# Designing a minibinder for a Clostridium DUF3795 domain-containing protein

The target is a DUF3795 domain-containing protein from Clostridium.

Target sequence: MGVAFKDVNFNELVNKLAPCCLEDEVCSTCTKEKCLIGYGKECIKGCLKNKVTYVENGYGNIPITDTKLYDKDYVITAIADILKRCKSCQENHYDNCIINVLRNCYEISLFGEGQEYQGSTFMYLNGLKSINEEMADKIFAKYSEK

Starting binder sequence: SLARLLRYFRFLISQAQIVLHEFHVERHPGDEGLQRRAFARANRLRLASKDELEAARSADEFIAVYRRFYDGARRIFGL

Every structure and binding effect described here is predicted by computation rather than measured.

## Variant 1

In the starting binder, which is the first baseline, R10 and I13 on helix 1 lie against target L69, and R10 hydrogen-bonds to its backbone. What do R10F and I13Y do together?

Result: Predicted affinity falls sharply. Neither aromatic ring finds a steady contact, binder S14 loses much of its hold on target T67, and binder K50 ends up near the like charge of target K72. The rings probably unseat this part of helix 1.

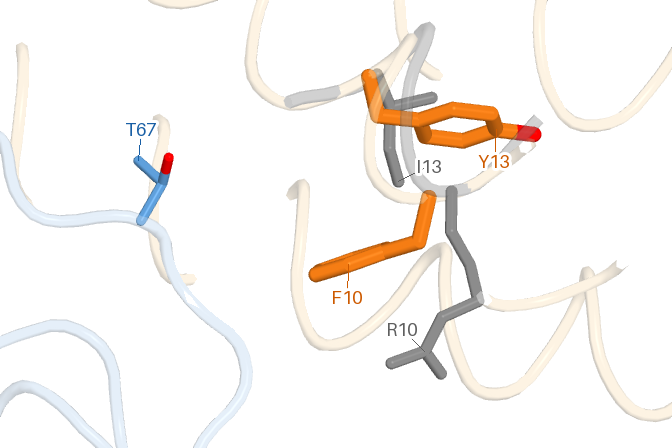
R10F and I13Y near target T67, with the old binder laid onto the new pose, old side chains in gray, new ones in orange and target residues in blue. Dashes in these pictures mark polar contacts in a single prediction; the discussion ignores those that don't recur across predictions.

## Variant 2

On helix 2, binder F39 rests on target I64, T65 and T67, while binder K50 touches target L69 and hydrogen-bonds to the Y70 backbone. How do F39Y and K50Y fare?

Result: The pair is predicted to weaken binding greatly. Y39 loses target T67, whereas Y50 bonds to that residue's backbone and still touches L69. Binder R10, I13 and S14 also lose contacts, suggesting that the tyrosines fit at the expense of helix 1.

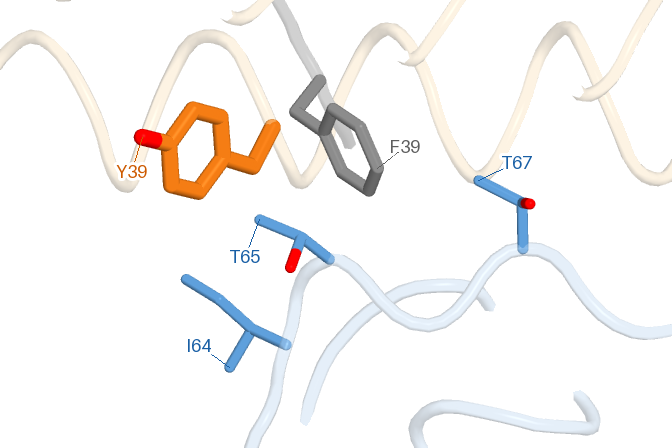
F39Y beside target I64, T65 and T67.

## Variant 3

Binder R44 forms a salt bridge with target E113, binder L47 leans on target F111, and binder D51 grazes target K72. What follows from R44H, L47E and D51S?

Result: A large loss of affinity is expected, and the binder cannot be placed reliably. Mostly neutral histidine is a poor salt-bridge partner, and glutamate is ill-suited to a phenyl ring, so either could contribute.

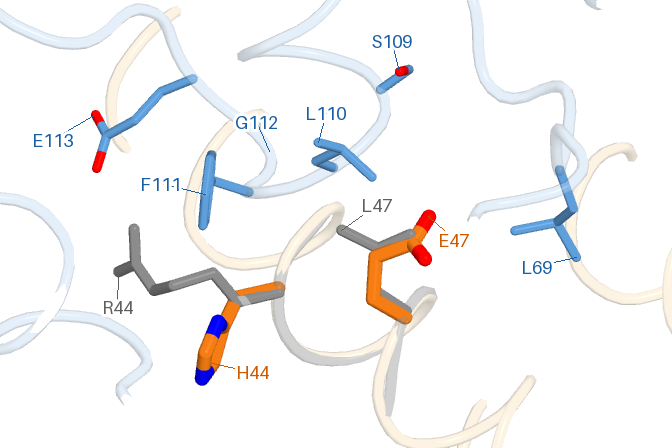
L47E and R44H laid onto the earlier design's pose, with target L69 and S109 through E113.

## Variant 4

Binder I18, on helix 1, touches target T67, and binder R44 pairs with target E113. What is the effect of I18Q and R44K?

Result: Predicted affinity rises, and this variant becomes the baseline. Q18 stays against T67 and adds a hydrogen bond to it, while K44 keeps the salt bridge and also lies along E113. An amide plausibly suits threonine's hydroxyl better than a hydrocarbon does, though either substitution could supply the gain.

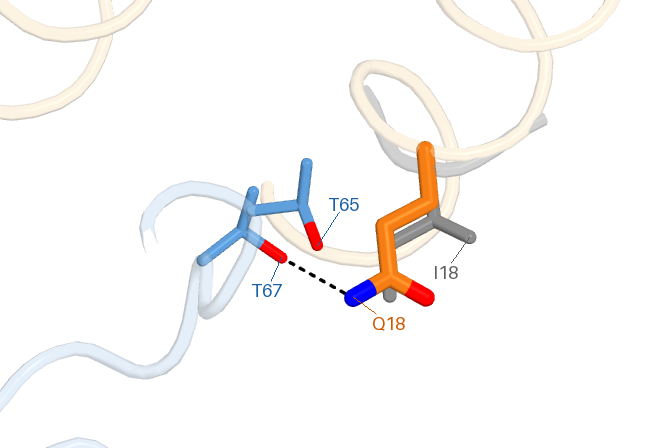
I18Q beside target T65 and T67.

## Variant 5

Binder Q18 now hydrogen-bonds to target T67, and binder K44 pairs with and rests on target E113. What happens with Q18E and K44R?

Result: These substitutions are expected to reduce affinity considerably. E18 keeps its T67 contacts, R44 retains only the salt bridge, and binder S14 loses a hydrogen bond to T67. Such small shifts hardly explain the drop, although shielding a charged glutamate from water may add a cost.

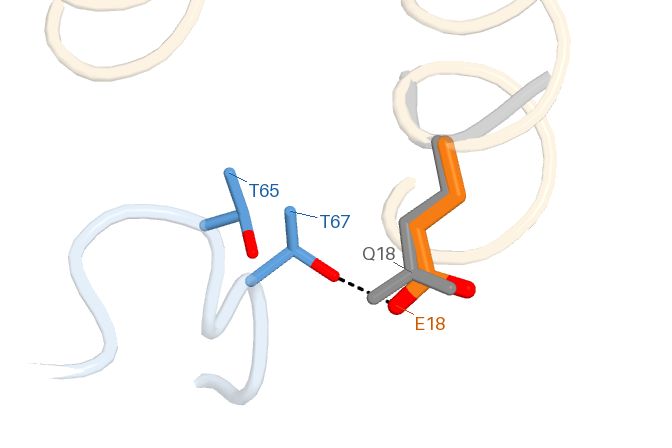
Q18E beside target T65 and T67.

## Variant 6

Binder L47 contacts target F111, while binder K50 meets target L69 and bonds to the Y70 backbone. How does the design respond to L47R and K50M?

Result: Predicted binding is much weaker, with no dependable bound arrangement. Arginine brings charge to a hydrophobic contact and methionine cannot donate lysine's hydrogen bond, both possible causes.

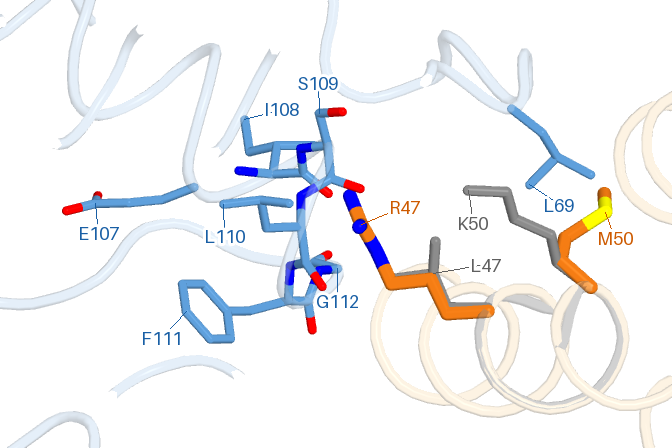
L47R and K50M laid onto the earlier design's pose, with target L69 and E107 through G112.

## Variant 7

Binder I13 and R46 both touch target L69, and R46 also lies on target T67 and bonds to its backbone. In this baseline, binder D51 forms a salt bridge with target K72. What do I13K, R46K and D51S bring?

Result: Predicted affinity drops steeply, and the binder's position is uncertain. Serine removes the charge that paired with K72, and lysine may be a poor stand-in for either isoleucine's nonpolar surface or arginine's broad hydrogen-bonding group.

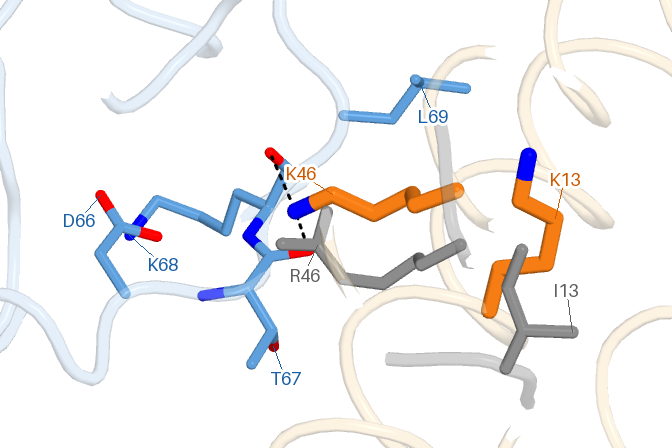
R46K and I13K near target D66, T67, K68 and L69.

## Variant 8

Binder R36, A40 and D51 meet target I64, E113 and K72 respectively, the last through a salt bridge. What comes of R36Y, A40Y and D51S?

Result: The combination is predicted to weaken binding markedly. Both tyrosines keep their predecessors' partners, but S51 has no steady contact. The missing salt bridge is one likely cost, and a bulky ring in alanine's place may be another.

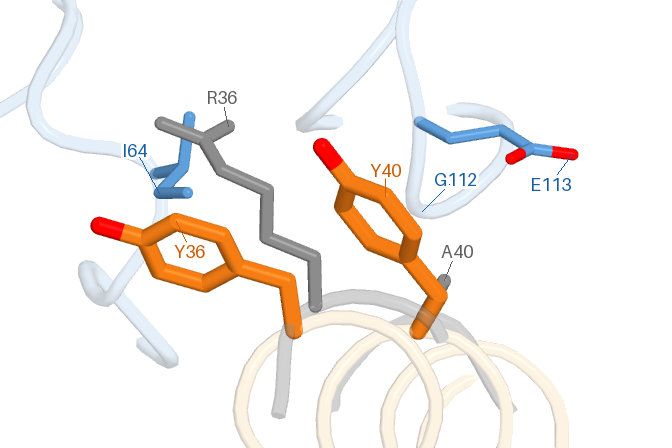
A40Y and R36Y with target I64, G112 and E113.

## Variant 9

Binder Q17, F39 and R46 converge on target T67, with R46 bonding to its backbone. Where do Q17I, F39Y and R46Y leave the design?

Result: It falls far below the baseline in predicted affinity, and no trustworthy complex emerges. Reshaping so much of the surface around T67 may spoil the fit to this target loop.

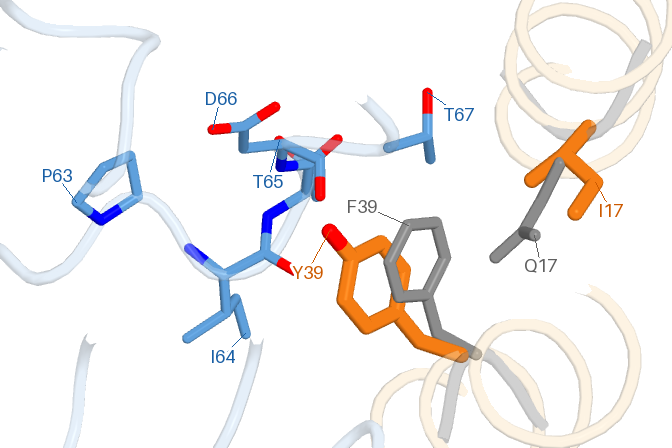
F39Y and Q17I laid onto the earlier design's pose, with target P63 through T67.

## Variant 10

Binder R10 and N43 hydrogen-bond to the target backbone at L69 and G112 respectively. What is expected of R10L and N43E?

Result: Computed affinity is far lower, and the binding geometry is unresolved. Leucine's side chain cannot hydrogen-bond, and glutamate lacks asparagine's donor group, so both backbone links may be at risk.

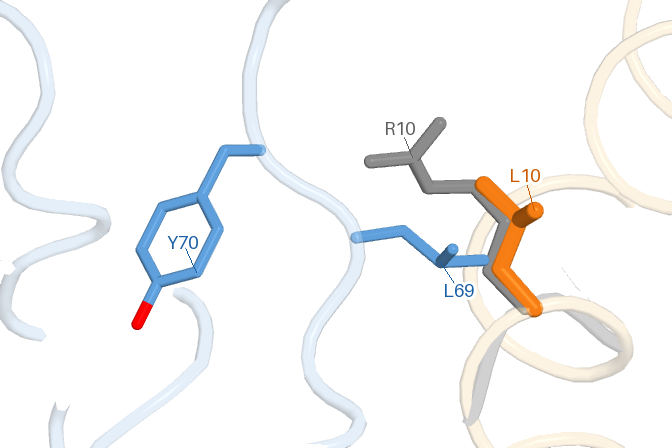
R10L laid onto the earlier design's pose, near target L69 and Y70.

## Variant 11

Binder R10 bonds to the target backbone at L69, binder R46 does so at T67, and binder R36 lies on target I64. How do R10K, R36L and R46D compare with these arginines?

Result: They are expected to reduce affinity severely, leaving no clear placement for the binder. Short, acidic aspartate seems least able to do an arginine's job, but its effect is not isolated.

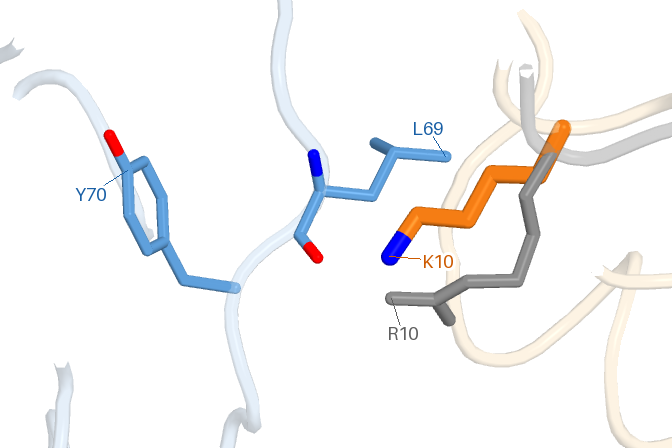
R10K laid onto the earlier design's pose, near target L69 and Y70.

## Variant 12

Binder R10 touches and bonds to target L69, binder L12 has no steady target contact, and binder F39 covers target I64, T65 and T67. What do R10Y, L12K and F39M do?

Result: They are predicted to strengthen binding, and all three enter the baseline. Y10 rests on L69 and bonds to the T67 backbone, M39 keeps I64 and T65, and K12 has no steady partner. Binder N43 gains a bond to the I64 backbone, while binder S14 gives up part of its hold on T67.

Tyrosine's ability to both pack and hydrogen-bond may help, as may methionine's flexibility, but the credit cannot be divided.

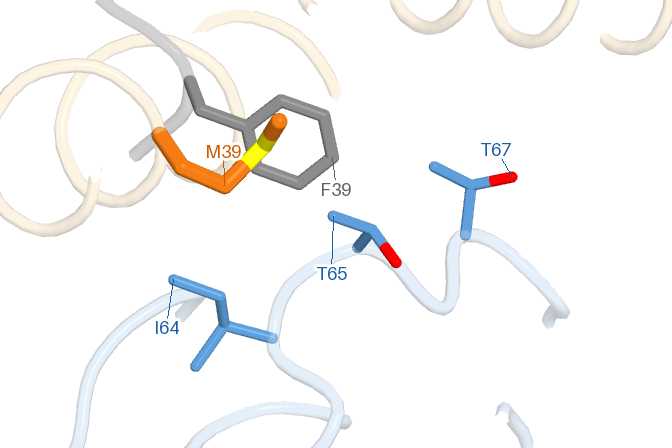
F39M beside target I64, T65 and T67.

## Variant 13

Binder M39 sits on target I64 and T65, whereas binder E26 and R41 make no lasting target contact. What happens with E26R, M39L and R41E?

Result: Predicted affinity falls. L39 keeps the same partners and binder R36 gains contact with target Y59, but E41 lies near target E113. Repulsion between the two glutamates may contribute.

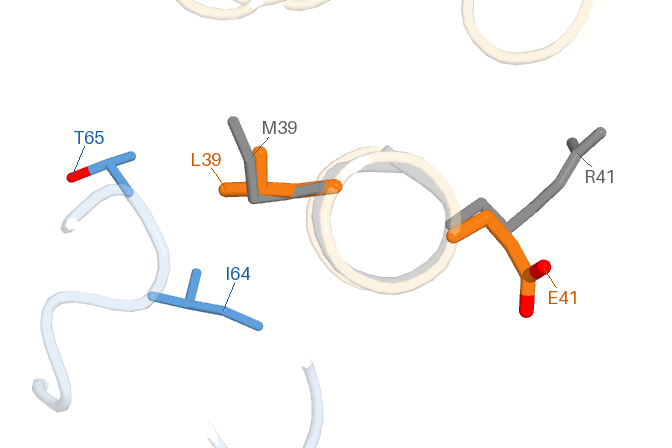
M39L and R41E with target I64 and T65.

## Variant 14

Binder H21 touches target T65, binder M39 touches target I64 and T65, and binder E54 has no steady partner. How do H21Y, M39L and E54D fare?

Result: Predicted affinity is about the same, so the baseline stays. Y21 and L39 preserve the packing. Binder I13 and S14 regain contacts with target L69 and T67 respectively, while binder Y10 and N43 lose their bonds to the target backbone at T67 and I64. These shifts may cancel out.

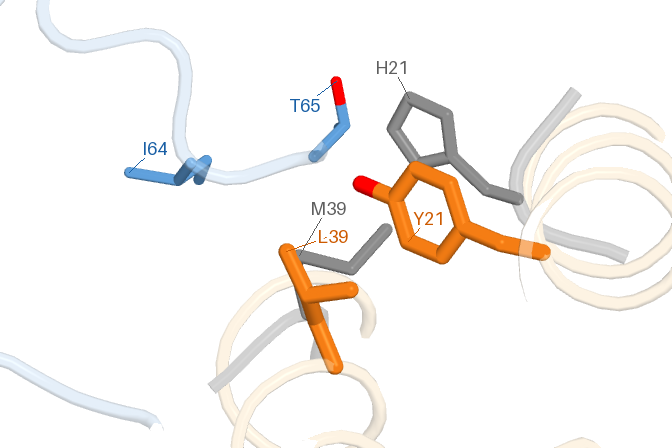
M39L and H21Y beside target I64 and T65.

## Variant 15

In this baseline, binder R36 lies on target I64 and bonds to the G60 backbone, while binder L47 meets target F111. What follows from R36F and L47S?

Result: Binding is predicted to weaken greatly, and the modelled complex is too uncertain to read. Phenylalanine cannot make arginine's hydrogen bond, and serine probably offers F111 too little nonpolar surface.

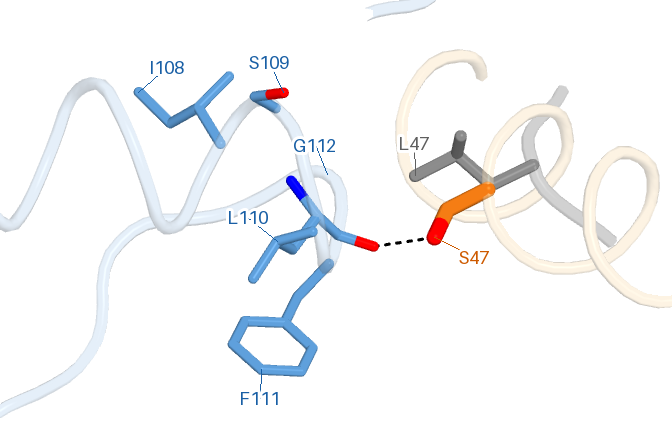
L47S near target I108 through G112.

## Variant 16

Binder H21 rests on target T65, and binder R41 has no steady target contact. What is the effect of pairing H21Y with R41E?

Result: Expected affinity is essentially unchanged, and neither substitution is kept. Y21 stays on T65, the contact shifts of variant 14 recur, and binder M39 loses target I64. E41 makes no steady contact here, so any penalty from its charge probably depends on how near it comes to target E113.

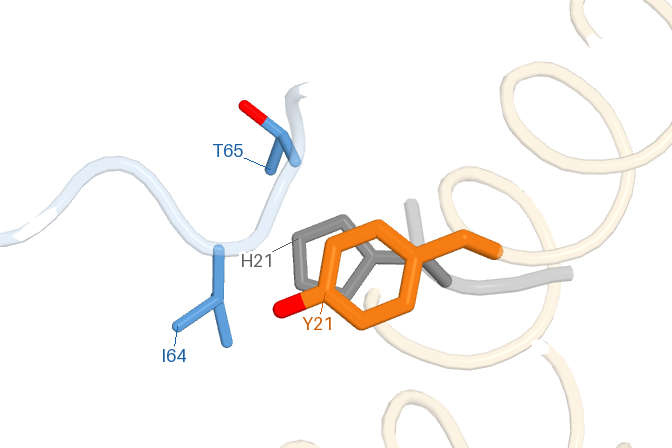
H21Y beside target I64 and T65.

## Variant 17

Binder S14 hydrogen-bonds to target T67, binder Q17 only brushes it, and binder R41 lacks a steady partner. What do S14D, Q17F and R41E bring?

Result: Predicted affinity falls a long way, with no convincing bound structure. Since R41E is tolerated in variant 16, the added charge or bulk beside T67 is the likelier cause.

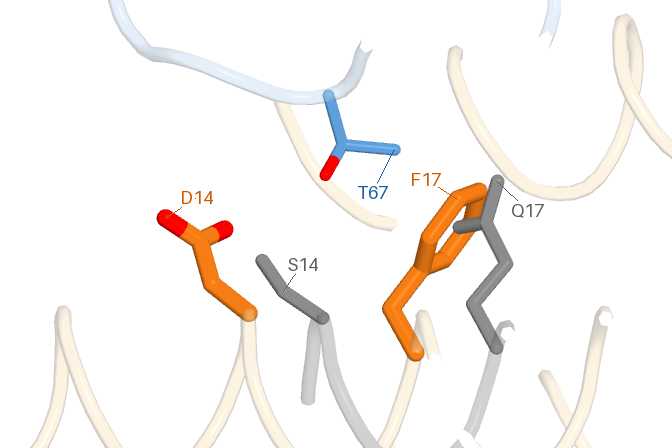
S14D and Q17F near target T67.

## Variant 18

Binder A40, R46 and L47 lie against target E113, T67 and F111 respectively. How does the design respond to A40M, R46Y and L47S?

Result: A large reduction in affinity is expected. M40 touches target I64 instead, while Y46 and S47 keep their partners and bond to the target backbone at T67 and L110. Binder Q17, Q18 and R36 also gain contacts, but binder Y10 and N43 lose their bonds to the target backbone at T67 and G112. Those losses, or leucine's missing bulk, may outweigh the additions, though the contacts do not settle it.

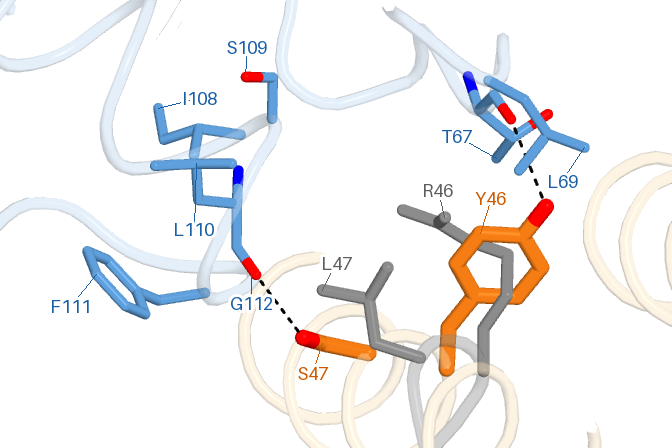
L47S and R46Y with target T67, L69 and I108 through G112.

## Variant 19

In the baseline, binder Q18 bonds to the backbone of target T65, and binder R46 leans on target T67. What comes of Q18M and R46Y?

Result: Predicted binding is much weaker, and no reliable pose is found. Methionine gives up the amide's hydrogen bonding, which may matter. R46Y is also suspect, since every variant carrying it fares poorly, but it is never tested alone.

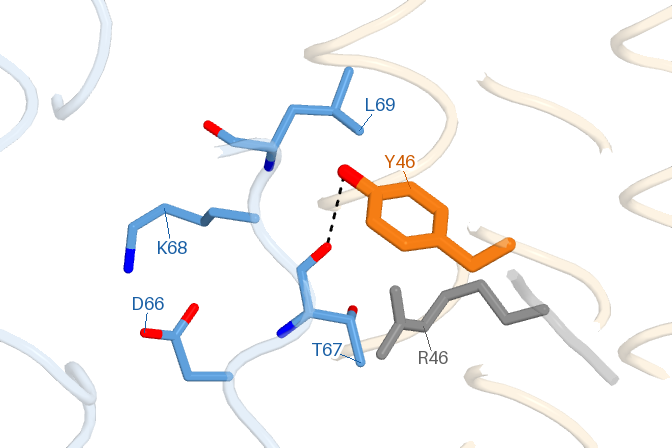
R46Y near target D66, T67, K68 and L69.

## The best design

Variant 12 is the best overall, carrying R10Y, L12K, I18Q, F39M and R44K. Its predicted affinity is far above that of the starting binder, and its interface is modelled with confidence.

Final binder sequence: SLARLLRYFYFKISQAQQVLHEFHVERHPGDEGLQRRAMARANKLRLASKDELEAARSADEFIAVYRRFYDGARRIFGL

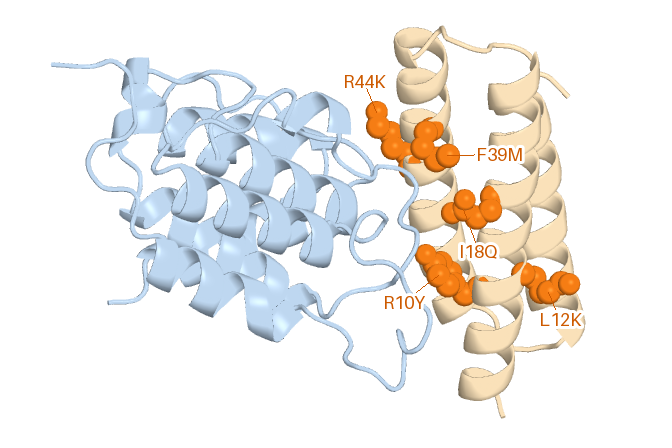
The whole final complex, with the target in pale blue, the binder in pale orange and side chains that differ from the start as orange spheres.

## What this target wants from a binder

The predictions favor a binder that combines packing with hydrogen bonds along the target loop from I64 to L69. On binder helix 1, that means tyrosine at position 10 against target L69 and the T67 backbone, a small hydroxyl at 14 for T67, and a neutral amide at 18 near T65. Position 21 appears to accept histidine or tyrosine. On helix 2, binder R36, R46 and K50 lay long side chains against target I64, T67 and L69, while position 39 suits methionine, with leucine tolerated in one combination.

At the second patch, target F111 to E113, the predictions favor hydrophobic binder L47 against F111, the amide of N43 linking the G112 and I64 backbones, and small A40 and positive K44 beside E113.

Because substitutions always come in groups, the warnings are inferences. The predictions argue against acidic residues at binder positions 14, 18, 43 and 46, polar or charged residues at 47, bulk at 40, tyrosine at 39, and replacing R36, R46, K50 or D51. They favor keeping the binder's hydrogen bonds to both patches, since extra contacts elsewhere do not reliably raise predicted affinity.